Tuning an antibody against the toxin RelG

The target was RelG, the toxin of a bacterial toxin–antitoxin pair, and the binder was an antibody Fv with a heavy chain (HC) and a light chain (LC).

Target sequence: MTWKVEYLASAAKSFKKIDPQHRRRIRAYLEERVVSLDHPRQLGKPLRGELTEFWRYRVGDYRIICQIQDDRLVVLVVRAAHRKDVYEG

Starting antibody: VH: QVQLQQSGSEMARPGASVKLPCKASGDSFDKAKFHWVKQRHGHGPEWIGNIALLIDFTNYAEKFKNKVTLTVDRSSRTVYMHLSRLTSEDSAVYYCTRSSKGSNLAYWGQGTSLTVSS VL: DILMTQTPLSLPVSLGDQASISCRSSQNLLNVYGNYNLEWYLQRPGQSPKLLIYKASNRASGVPDRFSGSGSGTDFTLKISRVEAEDLGIYYCFQSKTLTKTFGGGTKLEIK

In silico complex, binder last:
């Protein structure tokens, strides 16, 4: 009944490279704000082109790329990185 | 127009590693998603994994996670598939593919035939 | 991983026949955009696979209209209204719903 956040193993590795304070802000945003919504797509935007299977959230200067798995009620984090290192679109 | 150039044949010995190139032409390379597909003679294709360049994301089928690494050289517009600890089971044709907006394996290279033998 | 099961394994036909190939997935392939993450590919003898159908029912560029895809949920069908010699080969379905993609086992379309 409730949405959960999961992290792909590769995303967990890149997440550890982020400053701890920013990591806490990102976790709080995803695990407290996004998953408390009626639907996690009420925030963020889809990626375009060849990447429409992915959803993007913004937390400060960080971009959080997810796959939203409706059948499992999971927001799967596939990448988290500073906007200068990720999609400039 | 999208075209994917692969080497025609590669030979290797058991235990070695090999790096298979896929040189891509066409627009929007930096926003592209590439997949690799293995096909042993007389068998159906197997999806190996993909690389989404815009977001630096790679994913692999479980069977290939400890065998394959996908990388890119953006300056030469070349995606690579690295295969390690080769055995005869790795002898196959390996296809490089690219997504379109609406589909995953829209463009196919001609395939690289890898032979692993002593 | 999503299991993709194709039937039949072999489909003998005469030229001009209608052919029908089934693909069943272990999970619903509907995405949030209202599309099914199901594609069909043909591999002719000695060739790379070629995209025929994407999003379950859309023909790829250059694919003749005798090919049609249909289905929903977990059950999908590829139909060929009048088989021509160039249609012979092995047909594969492919799911892209999950991060790990999978092919079906294939259906060989061959002359009786």

The site on RelG included a loop running through Glu50, Leu51, Glu53 and Phe54, neighboring strands carrying Ile65, Gln67, Val78 and Arg79, and Tyr87 near the end of the chain. It mixed hydrophobic surface with charged side chains.

All the structures and binding outcomes here came from computation, and none was measured. Each design added a mutation to the baseline, meaning the best design up to that point. Antibody residues are marked HC or LC and numbered sequentially along each chain; unmarked residues belong to RelG.

1. Histidine in place of LC Lys101 reduced predicted binding relative to the baseline. The lysine, in CDR-L3, had formed a salt bridge with Glu53, while histidine held no lasting contact with the target. Being shorter and mostly uncharged at neutral pH, it was probably a poor partner for that carboxylate. The lysine stayed.

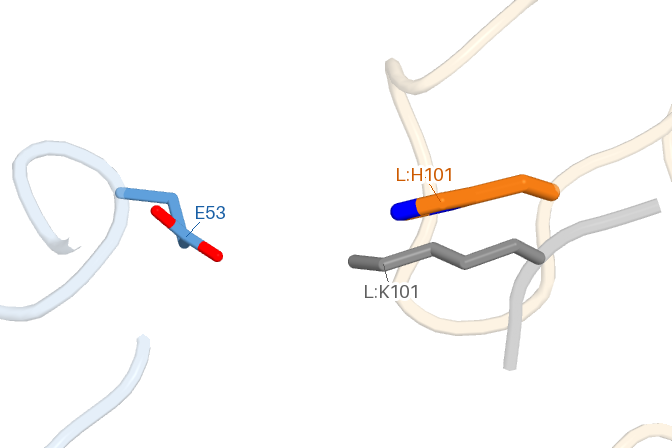
Histidine in place of LC Lys101 near RelG Glu53, with the old side chain in gray, the new one in orange and the target in blue. These views use one predicted model apiece and draw its polar contacts as dashes; the text goes by what most predictions agree on, which may be fewer bonds.

2. With asparagine in place of HC Ser99, the prediction was far worse. This CDR-H3 serine had rested against Glu50. Asparagine kept that contact and added a hydrogen bond, and the HC Lys101 backbone also bonded to Glu50. However, HC Lys33 lost its hydrogen bonds to that glutamate, and HC Ile55 traded Ile65 for Leu51. The larger side chain seemed to disturb more than it added, and it was dropped.

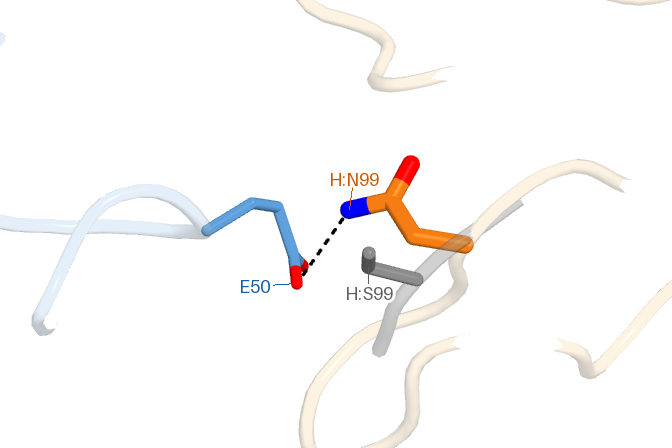
Asparagine in place of HC Ser99, shown with RelG Glu50.

3. Glycine in place of HC Ala32 improved binding in the model. Both residues only grazed Glu50 from CDR-H1, so their contacts did not explain the gain. Glycine allows backbone angles that other residues resist and may have let the loop settle more comfortably. This design became the baseline.

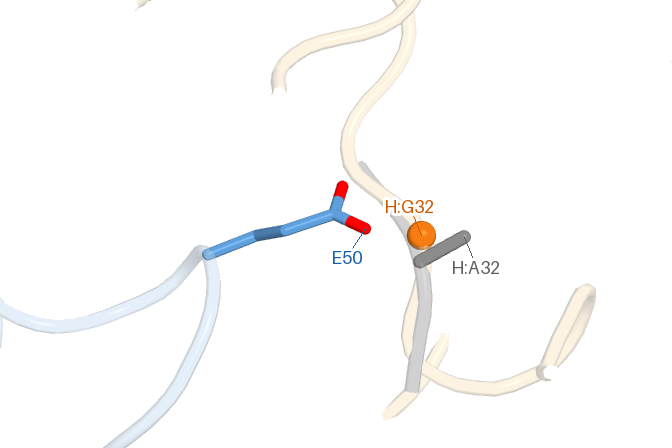
Glycine in place of HC Ala32, shown with RelG Glu50.

4. Tyrosine in place of HC Ser99 left the antibody likely to bind far more loosely. In the new baseline, the serine hydrogen-bonded to Glu50, whereas tyrosine merely leaned on it. HC Lys33 also came away from Leu51, HC Ile55 from Ile65, and HC Lys101 from Gly49. Together with the asparagine result, this suggested there was room for only a small side chain. Serine remained.

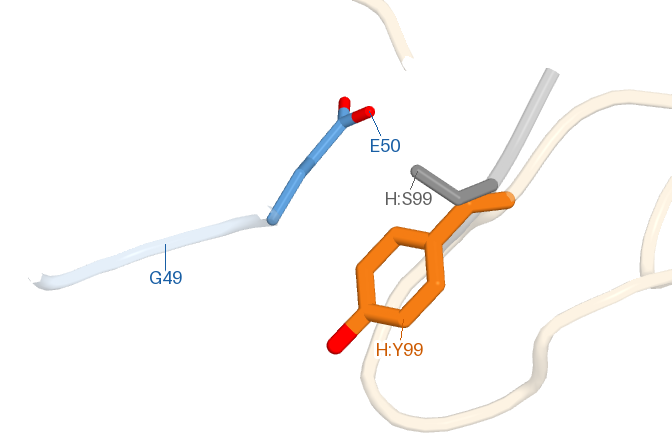
Tyrosine in place of HC Ser99, shown with RelG Gly49 and Glu50.

5. Proline in place of HC Ile55 sharply reduced predicted engagement. From CDR-H2, the isoleucine had nestled among Leu47, Phe54, Ile65 and Tyr87 while its backbone hydrogen-bonded to Arg79. The variant could not be placed reliably on the target, so there were no new contacts to read. Proline has less hydrophobic reach and restricts the backbone, and either could have mattered. It was discarded.

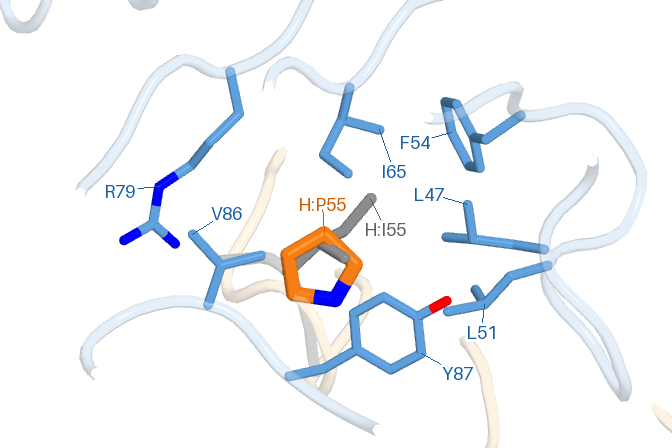
Proline in place of HC Ile55, overlaid on the baseline pose among RelG Leu47, Leu51, Phe54, Ile65, Arg79, Val86 and Tyr87.

6. For threonine in place of HC Ile55, the computed verdict was far worse, again without a trustworthy binding orientation. Threonine shares isoleucine's branched shape and leaves the backbone ordinary, but it is smaller and carries a hydroxyl. That pointed to nonpolar bulk as the likely requirement beside Leu47, Phe54 and Ile65. Isoleucine was kept.

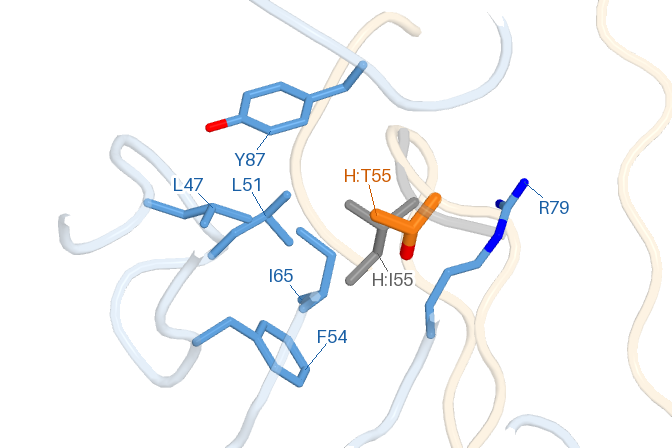
Threonine in place of HC Ile55, overlaid on the baseline pose among RelG Leu47, Leu51, Phe54, Ile65, Arg79 and Tyr87.

7. With serine in place of LC Leu99, modelled binding deteriorated badly. This CDR-L3 leucine had lain against Phe54 and Gln67, but serine only brushed Gln67. HC Phe57 picked up Gln67 and Leu76, while the HC Ser99 hydrogen bond to Glu50 and the LC Lys101 salt bridge to Glu53 disappeared. Removing the leucine's bulk apparently let the whole interface shift. The baseline stood.

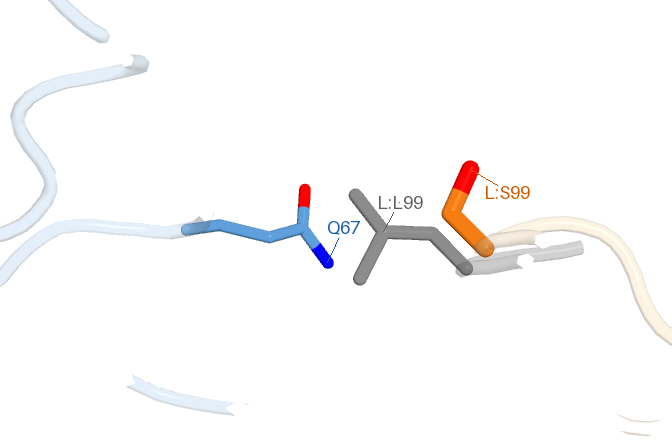
Serine in place of LC Leu99 near RelG Gln67, with the baseline antibody overlaid on the new pose.

8. Asparagine in place of LC Leu99 was expected to bind far more weakly than the baseline. It hydrogen-bonded to Gln67, which HC Phe57 now touched too, but it gave up Phe54. The same links to Glu50 and Glu53 vanished as with serine. A polar bond evidently could not stand in for hydrophobic packing here, and leucine stayed.

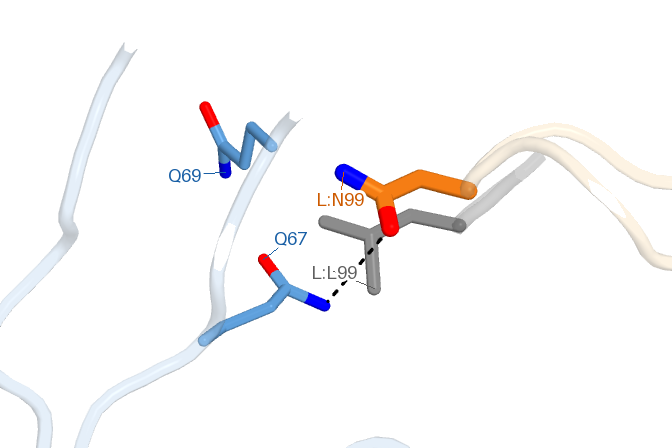
Asparagine in place of LC Leu99 near RelG Gln67 and Gln69, with the baseline antibody overlaid on the new pose.

9. Phenylalanine in place of HC Ser100 greatly reduced predicted binding. Neither side chain made more than glancing contact with Glu50. Nearby, though, HC Lys33 lost its backbone hydrogen bond to Glu50 and HC Lys101 left Gly49. The ring may have distorted CDR-H3 without finding useful surface of its own, and it was not carried forward.

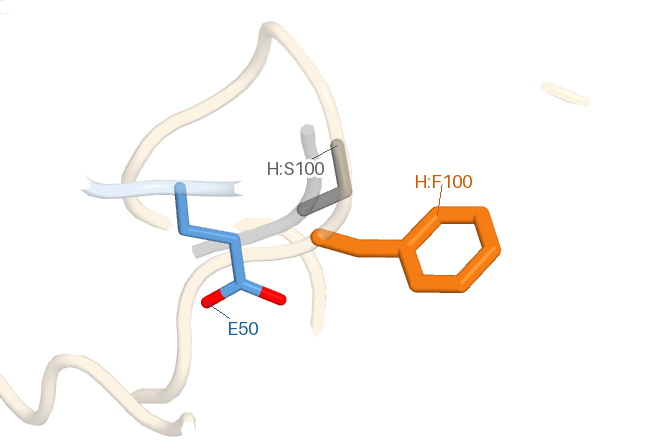
Phenylalanine in place of HC Ser100, shown with RelG Glu50.

10. Glutamate in place of HC Ile55 came out far worse in the model, which settled on no dependable complex. Arg79 might look like an inviting partner, but the isoleucine had bonded to it through the backbone while its side chain sat among hydrophobic residues. Burying a charge there was probably costly. Isoleucine remained.

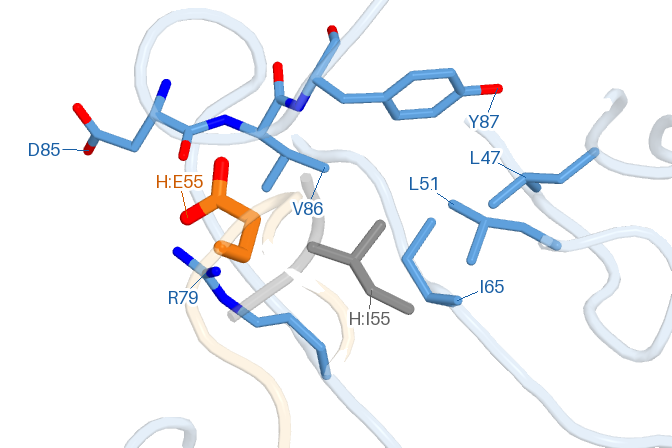
Glutamate in place of HC Ile55, overlaid on the baseline pose among RelG Leu47, Leu51, Ile65, Arg79, Asp85, Val86 and Tyr87.

11. With leucine in place of HC Lys33, predicted binding improved. This CDR-H1 lysine had formed a salt bridge with Glu53 and a hydrogen bond to the Glu50 backbone. Leucine gave up both, keeping the bond from its own backbone to Glu50 and the packing against Leu51. A nonpolar side chain plausibly suited Leu51 better and cost less to bury, while LC Lys101 was still available to pair with Glu53. This became the baseline.

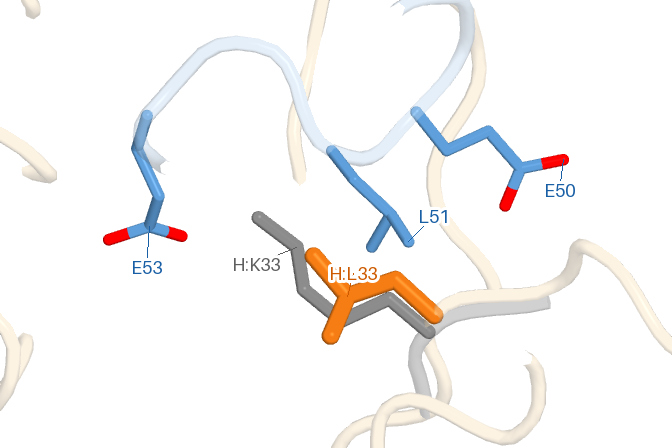
Leucine in place of HC Lys33, shown with RelG Glu50, Leu51 and Glu53.

12. Tyrosine in place of HC Phe57 was likely on par with the baseline. Both rings reached from CDR-H2 to Leu8, Phe54 and Val78. The added hydroxyl found no hydrogen-bond partner on the target and seemed to do no harm. With nothing gained, phenylalanine stayed.

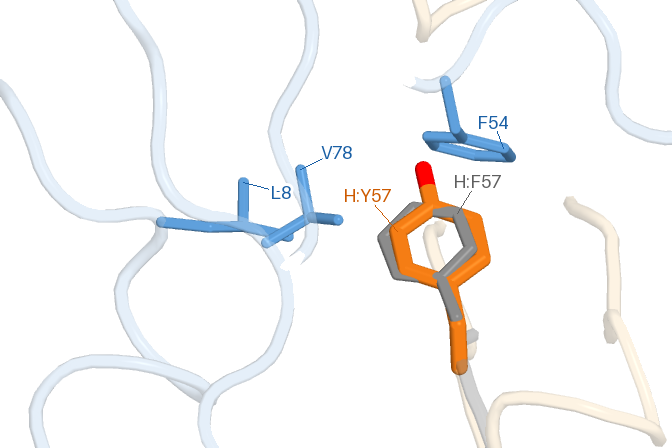
Tyrosine in place of HC Phe57, shown with RelG Leu8, Phe54 and Val78.

13. Serine in place of HC Leu54 gave predicted binding comparable to the baseline. This CDR-H2 leucine had packed against Leu51. Serine instead lay against Tyr87 and hydrogen-bonded to its backbone. HC Lys31 also reached Tyr87 and HC Ile55 took up Leu51, while HC Lys101 lost Gly49. The gains and losses appeared to cancel, and leucine was retained.

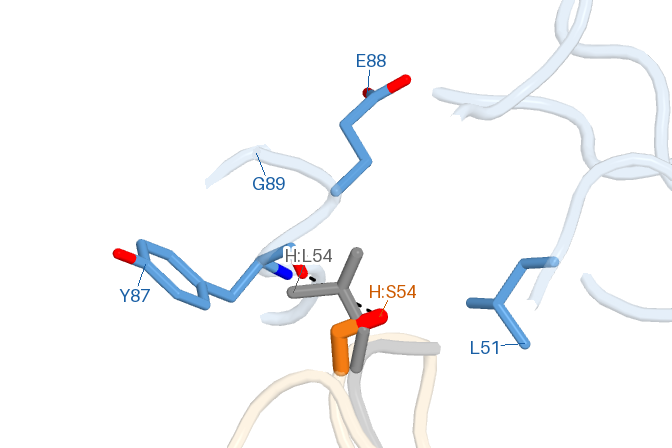
Serine in place of HC Leu54, shown with RelG Leu51, Tyr87, Glu88 and Gly89.

14. For tyrosine in place of LC Val32, the prediction was better. Both residues met Arg41 from CDR-L1, and with tyrosine present, LC Leu99 gained a contact with Leu8. An aromatic ring offers arginine a broader face and can attract its positive charge, which may account for the improvement. This design became the baseline.

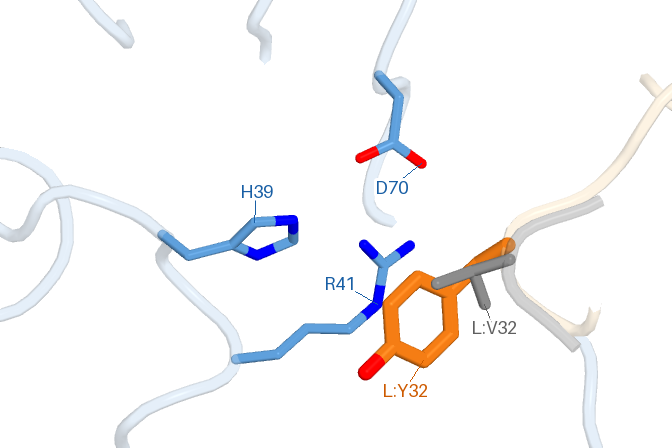
Tyrosine in place of LC Val32, shown with RelG His39, Arg41 and Asp70.

15. With serine in place of HC Phe57, modelled binding weakened. The ring had covered Leu8, Phe54 and Val78, whereas serine scarcely reached Val78. Since tyrosine had been tolerated, the likely cause was the loss of a large side chain over this hydrophobic patch. Phenylalanine was kept.

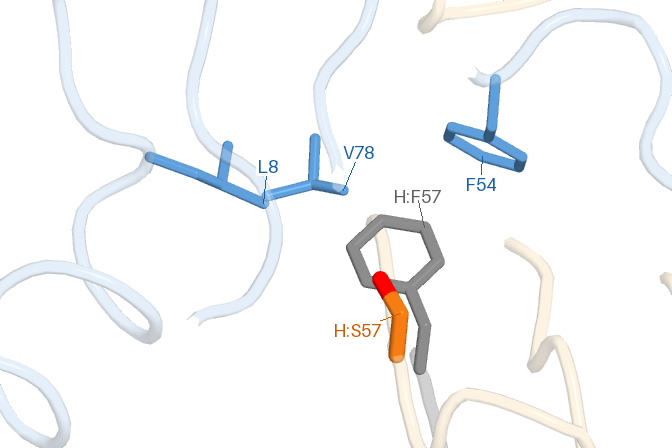
Serine in place of HC Phe57, shown with RelG Leu8, Phe54 and Val78.

The best antibody overall was design 14, carrying glycine in place of HC Ala32, leucine in place of HC Lys33 and tyrosine in place of LC Val32. It was predicted to bind far better than the starting antibody, with a confidently modelled interface.

Final antibody: VH: QVQLQQSGSEMARPGASVKLPCKASGDSFDKGLFHWVKQRHGHGPEWIGNIALLIDFTNYAEKFKNKVTLTVDRSSRTVYMHLSRLTSEDSAVYYCTRSSKGSNLAYWGQGTSLTVSS VL: DILMTQTPLSLPVSLGDQASISCRSSQNLLNYYGNYNLEWYLQRPGQSPKLLIYKASNRASGVPDRFSGSGSGTDFTLKISRVEAEDLGIYYCFQSKTLTKTFGGGTKLEIK

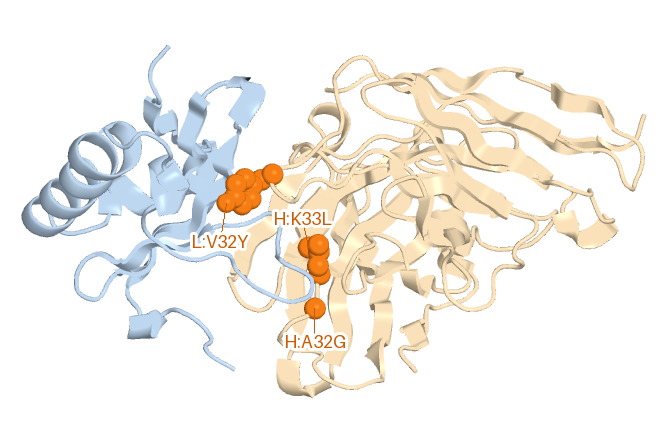
The final complex, with RelG in pale blue, the antibody in pale orange and the side chains that differ from the start as orange spheres.

Above all, the predictions favored hydrophobic cover around RelG Phe54: isoleucine at HC 55, an aromatic ring at HC 57 and leucine at LC 99. They also preferred leucine to lysine at HC 33 beside Leu51, and tyrosine to valine at LC 32 against Arg41. HC 54 was more forgiving, accepting leucine or serine.

Near Glu50, the model favored small residues: glycine at HC 32 and serine at HC 99 and HC 100. Glu53 was better served by lysine than histidine at LC 101. The final interface also held salt bridges from HC Arg98 to Glu50, HC Asp56 to Arg79 and LC Lys97 to Asp71, plus a hydrogen bond from LC Tyr33 to the Thr52 backbone, though no mutation tested these.

The changes to avoid, by these predictions, were extra bulk at HC 99 or HC 100, proline at HC 55, and small polar or charged replacements for the hydrophobic residues around Phe54. A new hydrogen bond did not make up for disturbing the packing around it.